A leucine right next to a glutamate sets the character of this binding site, where a greasy patch borders a run of negative charge. The target is a ribosome-associated protein from Micrococcaceae, possibly just one domain of it, and the binder is an antibody Fv.

Target sequence: MLVGDNRGMSTKSETLAIRDDMIRLGQALKLANVVEDGVEAREAIQAGDIQVNGETETRRGRQLHAGDVITIPELNLDLRIETA

Starting design: VH: QVQLVQSGAEVKKPGSSVKVSCKASGGSLNKRLVSWVRQAPGQGLEWMGWILPTFGATNYAQKFQGRVIITADESSNTAYMELNSLKSEDTAVYYCAKIEFFIPPDDPGKYTYVLSIWGQGTMVTVSS VL: DIVLTQTPLSLPVSLGDQASISCRSSQSLLDSNGNENLHWYLQKPGQSPKLLIYKVSNRLSGVPDRFSGSGSGTDFTLKISRVEAEDLGVYFCSQYRRGGPYTFGAGTKLELK

A model of the two together, with the target as the first chain:
């Protein structure tokens, strides 16, 4: 029961509310508390471990707007950007 | 440096539930994952699941799905693991642990996350 | 999904001996980035596990250089060049895929003859 046994590993979807109409990817990861600091955010992004809208993103300055989705495979997590 | 302190030992009857606490100090519980791992007497380590405290998002190992509930309370900086419908084979030491970020000196791009910060463990004994 | 098989399960030694512990994975641990996420822990009696080596061969700060890790693919080894009393306990290999599940070997008890 290989696939069914891993239901607890399915991707979780959460919302990250931002004050402004834009947030940079590195800032978003810090705001979500999925990284400790900017060094961790930069290394994870530059290593290709983070996706935006289904595509690997390696720029920590990538601009995100409402409706954009960050995928963090390390956490089995999708974060949807929304304005507060 | 983050330290994890767990609640004390418990003795439970079959069919009951246990809730173990894991309080963080020297840092925020909210950063990254909190994992729960157990160890039956004389046995190996068994991962139960994790929580991302900021969102309350959880992932449970298939073996425990439906019996385990992992929660976190941001205001008290404490995570909880509740295991329901206890059986004698649930007798174990239960650990909370946090993943820590490591950067290899020779290749910073090959960073990793490893379970490196562990609570002291909580013995749960299930007997009639 | 990934099973880690440790051998031996019990390793009696004399102080000063060389010790070697094997960990075999049911599938390759090599990821698409060329990394192998195989780690080693020591659990001393009455204590929680302590990380010794991460990503096959990287010693954690403060771990003596008598500990070395090696291997690739499915076969990994932890060696202790000269066993000291403080090295006694149970050694676990572990692997971590992103998002889980974490899996552990059954452990190898390093104990005095």
């Amino acid at each position: 029961m290989l696939v069914g046994d891993n239901r607890g590993m399915s991707t979780k979807s959460e919302t990250l509310a931002i004050r402004d109409d834009m947030i940079r990817l590195g800032q978003a990861l810090k705001l979500a508390n999925v990284v400790e600091d900017g060094v961790e955010a930069r290394e994870a992004i530059q290593a290709g471990d983070i996706q935006v809208n289904g595509e690997t993103e390696t720029r920590r300055g990538r601009q995100l707007h409402a409706g954009d989705v960050i995928t963090i495979p390390e956490l089995n997590l999708d974060l949807r950007i929304e304005t507060a | 440096q983050v330290q994890l302190v767990q609640s004390g030992a418990e003795v439970k009857k079959p069919g009951s539930s246990v809730k173990v606490s894991c309080k963080a100090s020297g840092g925020s519980l909210n950063k990254r994952l909190v994992s729960w791992v157990r160890q039956a007497p004389g046995q190996g380590l068994e991962w139960m699941g994790w929580i991302l405290p900021t969102f309350g998002a959880t992932n449970y190992a298939q073996k425990f799905q439906g019996r385990v509930i992992i929660t976190a309370d941001e205001s008290s900086n404490t995570a909880y693991m509740e295991l329901n419908s206890l059986k004698s084979e649930d007798t174990a030491v239960y650990y909370c642990a946090k993943i820590e970020f490591f950067i290899p000196p020779d290749d910073p791009g090959k960073y990793t996350y490893v379970l490196s910060i562990w609570g002291q463990g909580t013995m749960v004994t299930v007997s009639s | 999904d990934i099973v880690l098989t440790q051998t031996p399960l019990s390793l009696p030694v004399s102080l000063g001996d060389q010790a070697s512990i094997s960990c075999r994975s049911s599938q390759s641990l090599l990821d698409s980035n060329g990394n192998e996420n195989l780690h080693w822990y020591l659990q001393k009696p009455g204590q929680s596990p302590k990380l010794l080596i991460y990503k096959v061969s990287n010693r954690l700060s403060g771990v003596p250089d008598r500990f070395s890790g090696s291997g690739s693919g499915t076969d990994f080894t932890l060696k202790i060049s000269r066993v000291e009393a403080e090295d006694l306990g149970v050694y676990f290999c572990s692997q971590y895929r992103r998002g889980g599940p974490y899996t552990f070997g059954a452990g190898t008890k390093l104990e005095l003859k």

Every structure and binding outcome here is a computed prediction, not a measurement. Numbering is sequential along each chain. Binder residues carry VH or VL, and unmarked residues are the target's.

At the start, VH Leu33 and VH Trp50 cover that leucine, Leu75, while VH Arg32, CDR-H3 and CDR-L3 meet the acidic border. Each trial modifies the reference, meaning the best design so far, and its mutations carry forward only if it becomes the new reference.

Trial 1 makes VH K31R+L33I, which produces weaker predicted binding. In CDR-H1, VH Lys31 hydrogen-bonds to Asn33 and lies against Glu36, whereas the arginine merely rests on Asn33. VH Ile33 still reaches Leu75, but neighboring VH Arg32 loses its backbone hydrogen bond with Asn33. Either mutation could be responsible.

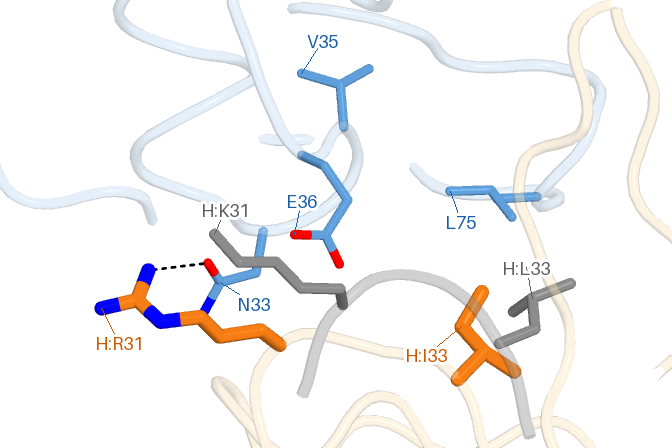
VH K31R+L33I, with old side chains in gray, new ones in orange, and target Asn33, Val35, Glu36 and Leu75 in blue. In every panel, a dashed line is a polar contact in that particular model; the discussion ignores those that don't recur across predictions.

For trial 2, the mutation is VL G99V and the computed call is about unchanged. This CDR-L3 position trades a backbone hydrogen bond with Glu74 for packing against it. The pose shifts, VL Arg97 and VL Arg98 gain salt bridges, and some VH contacts disappear, so gains and losses seem to cancel.

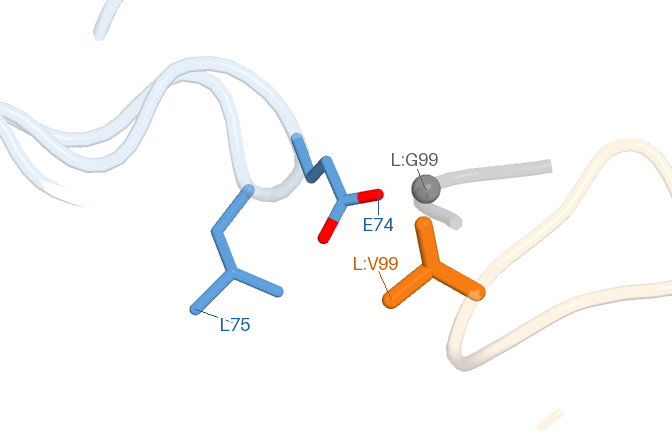
VL G99V near Glu74 and Leu75, with the old binder laid onto the new pose.

In trial 3, the model says VH N59A weakens the interface. The CDR-H2 asparagine lies against Met9 and Lys12, and with alanine the binder cannot be placed reliably. A methyl group is probably too short to support that edge of the site.

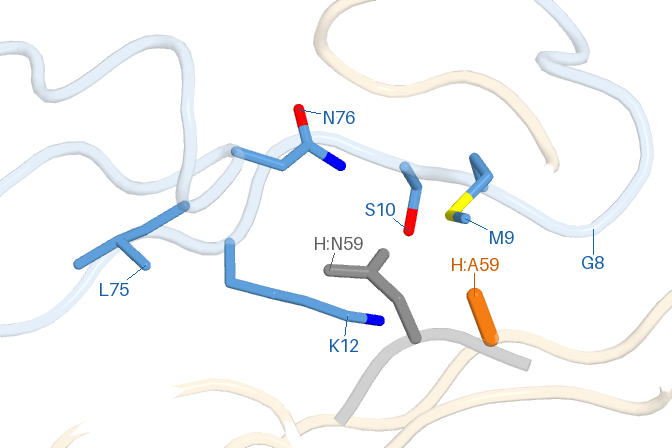
VH N59A beside Met9, Lys12, Leu75 and Asn76.

Trial 4's VH K31R+L33M+Y113E presumably makes the binder inferior to the reference. No dependable pose emerges. In CDR-H3, VH Tyr113 normally hydrogen-bonds to Glu40 and touches Glu74, so a glutamate there could be repelled, though the CDR-H1 changes may also hurt.

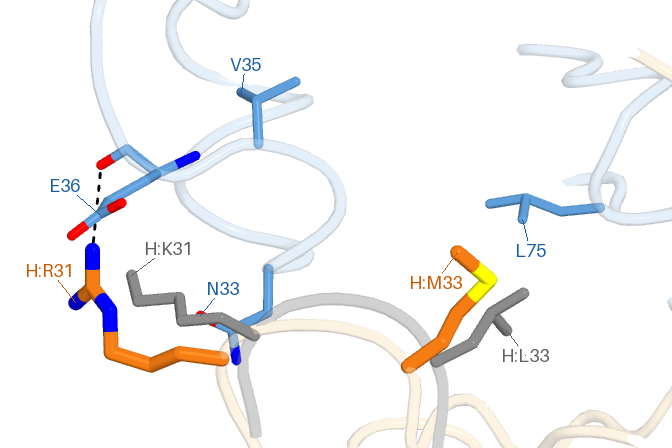
VH K31R+L33M near Asn33, Val35, Glu36 and Leu75.

Given VH L33I alone in trial 5, the binder is expected to bind worse. Contact with Leu75 survives, but VH Lys31 leaves Glu36, and VH Arg32 again loses its backbone bond with Asn33. Isoleucine branches closer to the backbone than leucine and may nudge the loop out of place. This mutation could be enough to explain trial 1.

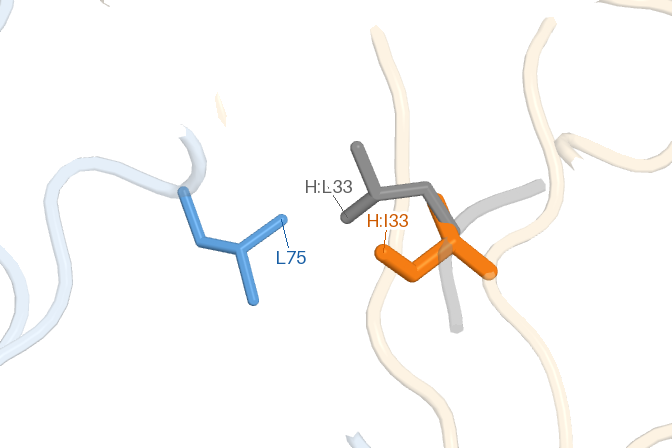
VH L33I next to Leu75.

What VH I103V produces in trial 6 is essentially unaltered predicted binding. The CDR-H3 isoleucine only grazes Val39 and Glu43, and the shorter valine has no lasting contact. There is apparently little to lose here.

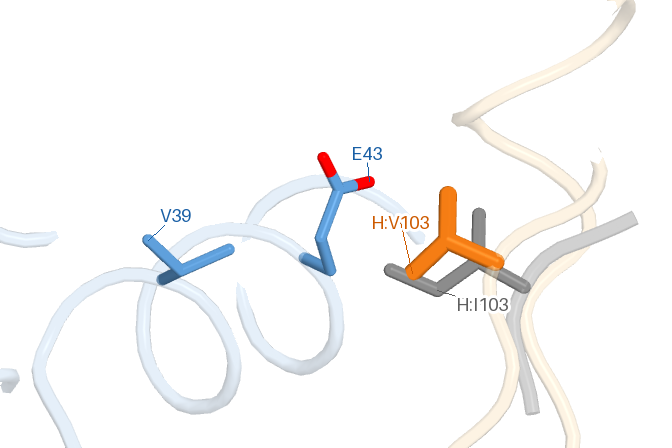
VH I103V near Val39 and Glu43.

Trial 7 combines VH K31I with VL R98D+G99S, and the computed call is weakened binding. VH Ile31 keeps Glu36 but drops the hydrogen bond to Asn33, and VL Ser99 lacks glycine's backbone bond with Glu74. VL Asp98 gives up a salt bridge to Asp49 and brings negative charge toward an acidic surface. That reversal is a plausible culprit, but it is not tested alone.

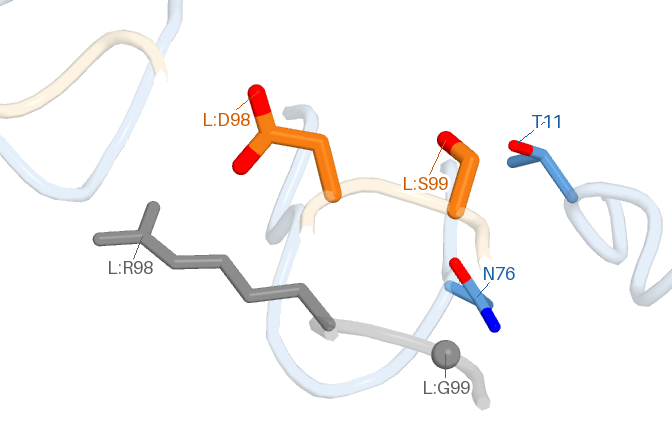
VL R98D+G99S with Thr11 and Asn76, the old binder laid onto the new pose.

In trial 8, the model says VH L52F+K110R strengthens the interface. In CDR-H2, VH Leu52 only brushes the target, while phenylalanine settles against Asn33, Val34, Leu75 and Leu77. Neither lysine nor arginine at VH 110 makes a persistent contact. Better filling of the hydrophobic patch is the visible explanation, although the two effects cannot be separated. This becomes the reference.

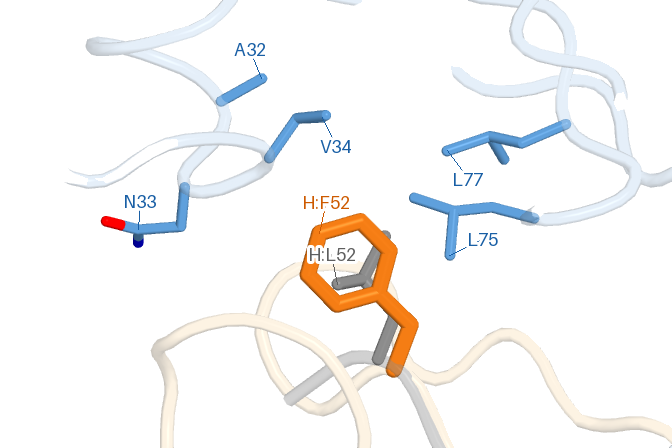
VH L52F among Ala32, Asn33, Val34, Leu75 and Leu77.

Trial 9's VH G56Q+G109D makes the binder far inferior in predicted binding, with no trustworthy pose. VH Gly56 has no regular partner, and VH Gly109 skims Glu43 and Ala47. Aspartate may be repelled by Glu43, or either loop may need glycine's backbone freedom.

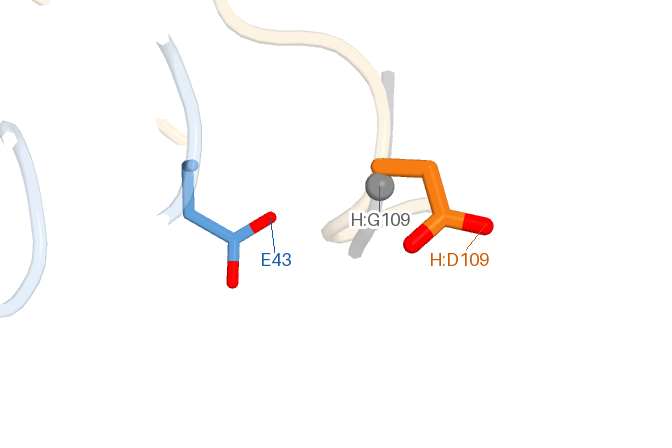
VH G109D near Glu43, with the variant laid onto the earlier design's pose.

If the binder is given VH F52T+T58N, as in trial 10, it is expected to bind far worse. The model cannot settle on a pose. Small, polar threonine probably fails to cover the patch that VH Phe52 occupies, and replacing VH Thr58 may disturb its backbone hydrogen bond to Lys12.

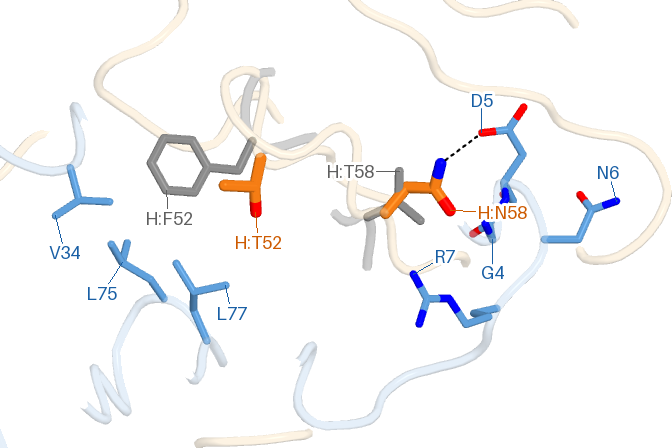
VH F52T+T58N with Gly4 through Arg7, Val34, Leu75 and Leu77.

In trial 11, VH T58H+Y111H with VL G99I produces roughly unaltered predicted binding. In a shifted pose, the backbone bond from VH 58 moves from Lys12 to Asn76. VH Tyr111 spans Glu43, Ala44, Ala47 and Asp49, whereas histidine reaches only Glu43, hydrogen-bonding to it. VL Ile99 may compensate by leaning on Glu74 and Leu75, where glycine just brushes Pro73.

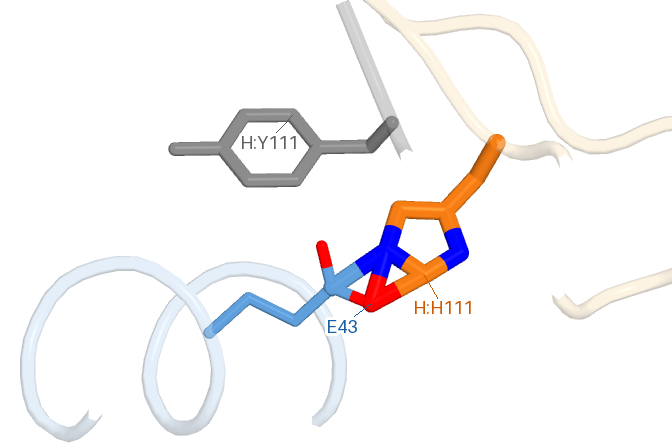
VH Y111H beside Glu43, with the old binder laid onto the new pose.

Trial 12 brings VH W50Y+A57I, and the computed call is about unchanged. Both aromatic rings at VH 50 touch Leu75 only lightly, while VH Ile57 keeps alanine's contact with Lys12 and adds Glu14. A larger hydrophobic group may gain little against these charged partners.

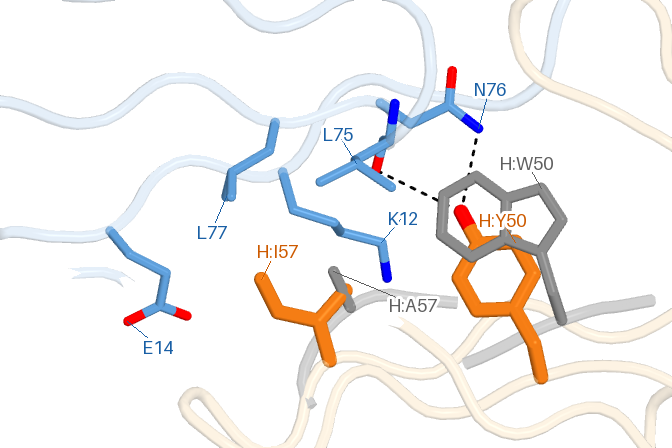
VH W50Y+A57I near Lys12, Glu14, Leu75, Asn76 and Leu77.

For trial 13, the model says VH T58K+G109Y weakens the interface. VH Lys58 loses threonine's backbone bond to Lys12, perhaps because the two lysines repel. VH Tyr109, for all its added bulk, only skims Glu43, much as glycine does.

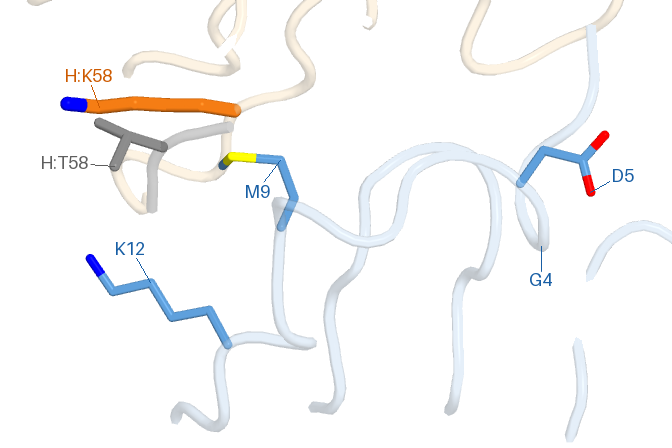
VH T58K with Gly4, Asp5, Met9 and Lys12.

In terms of predicted binding, trial 14's VH F101Y makes the binder superior to the reference. The CDR-H3 ring, previously against Glu40, now meets Glu43 as well, and a hydroxyl may suit these polar surroundings. The pose also shifts, letting VH Tyr113 hydrogen-bond to Glu40 and VL Arg97 pair with Asp49 while some other contacts lapse, so the benefit could be indirect. This becomes the reference.

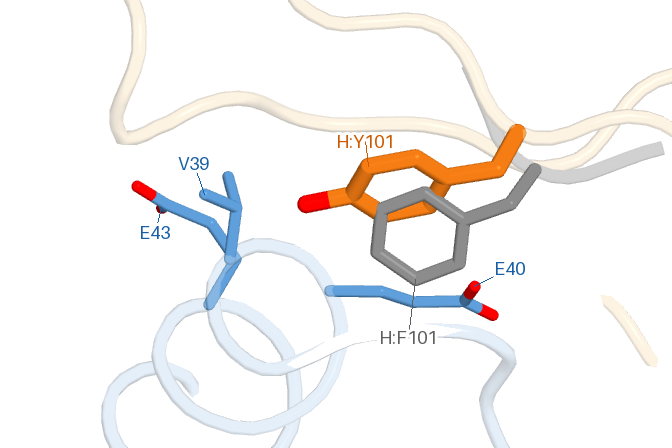
VH F101Y beside Val39, Glu40 and Glu43.

Given VL G100N in trial 15, the binder is expected to bind worse. Neither residue holds on to the target, yet the pose moves and VL Arg97 loses its salt bridges to Asp49 and Glu74. Glycine may permit a CDR-L3 shape that presents that arginine.

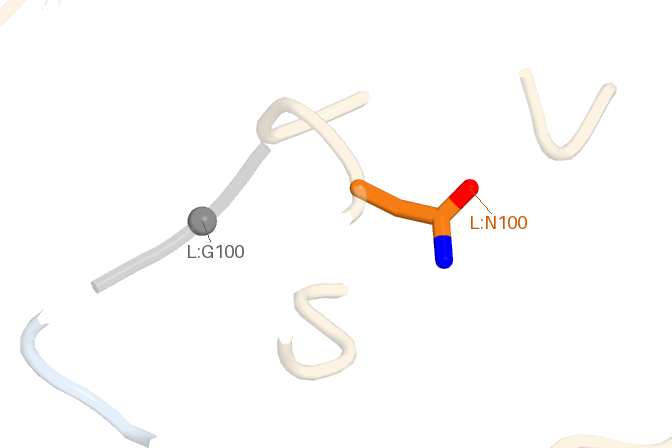
VL G100N, with the old binder laid onto the new pose.

What VH K31L+F52L+Y101F produces in trial 16 is tighter predicted binding. VH Lys31 touches only Glu36 in the reference, and leucine adds the hydrophobic Val35. The other two mutations restore starting residues: in a shifted pose, VH Leu52 keeps Leu75 and Leu77 but not Asn33 or Val34, and VH Phe101 retains Glu40 and Glu43. VH Arg32 picks up Val34 while losing its salt bridge to Glu36. The new leucine may reseat the binder so that the earlier substitutions are no longer needed. All three mutations are kept.

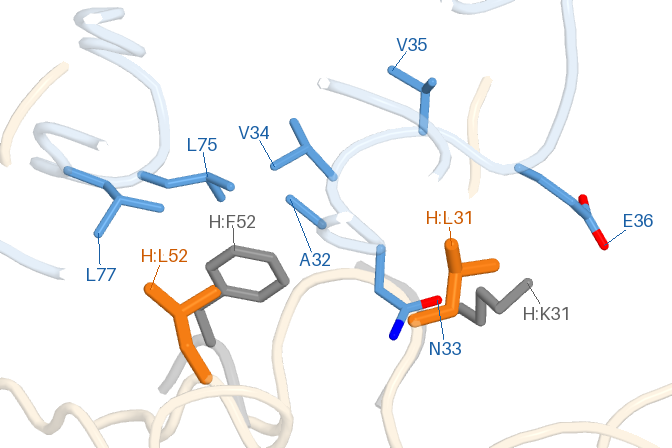
VH K31L+F52L near Ala32 through Glu36, Leu75 and Leu77, with the old binder laid onto the new pose.

This last design is the best overall, with predicted binding far better than the start and a confidently modeled interface. Its only net changes are VH K31L+K110R. The leucine is the likelier contributor because it touches the target, but neither is tested alone.

Final design: VH: QVQLVQSGAEVKKPGSSVKVSCKASGGSLNLRLVSWVRQAPGQGLEWMGWILPTFGATNYAQKFQGRVIITADESSNTAYMELNSLKSEDTAVYYCAKIEFFIPPDDPGRYTYVLSIWGQGTMVTVSS VL: DIVLTQTPLSLPVSLGDQASISCRSSQSLLDSNGNENLHWYLQKPGQSPKLLIYKVSNRLSGVPDRFSGSGSGTDFTLKISRVEAEDLGVYFCSQYRRGGPYTFGAGTKLELK

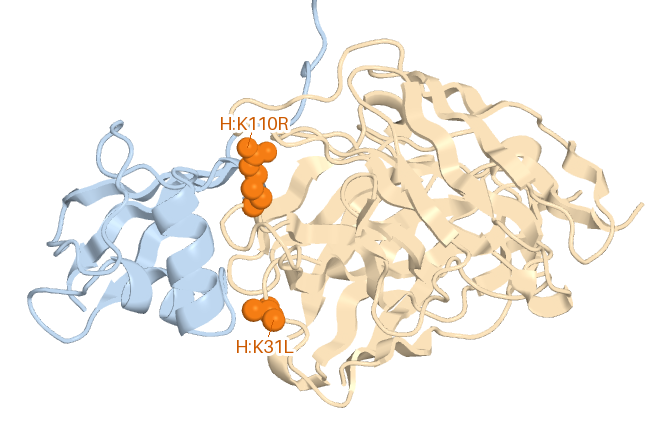
The final complex, with the target in pale blue, the binder in pale orange, and side chains that differ from the start as orange spheres.

For this target, the predictions favor hydrophobic cover over the greasy patch: leucine at VH 33 on Leu75, leucine or phenylalanine at VH 52 on Leu75 and Leu77, and VH Phe55 on Ala32, Leu77 and Leu79. Leucine at VH 31 extends that cover to Val35. Along the acidic border they favor aromatic, hydrogen-bonding and positive side chains, with VH Phe101, VH Tyr111, VH Tyr113 and VL Tyr96 spread over Glu40, Glu43, Asp49 and Glu74, and VH Arg32 paired with Glu40. Backbone bonds from VH Arg32 to Asn33 and VH Thr58 to Lys12, together with VH Asn59 against Met9, secure the edges.

The predictions disfavor isoleucine at VH 33, alanine at VH 59 and asparagine in place of VL Gly100. Less certainly, since these come in combinations, they argue against a small polar residue at VH 52, lysine at VH 58, and new negative charge at VH 109, VH 113 or VL 98, facing the target's acids.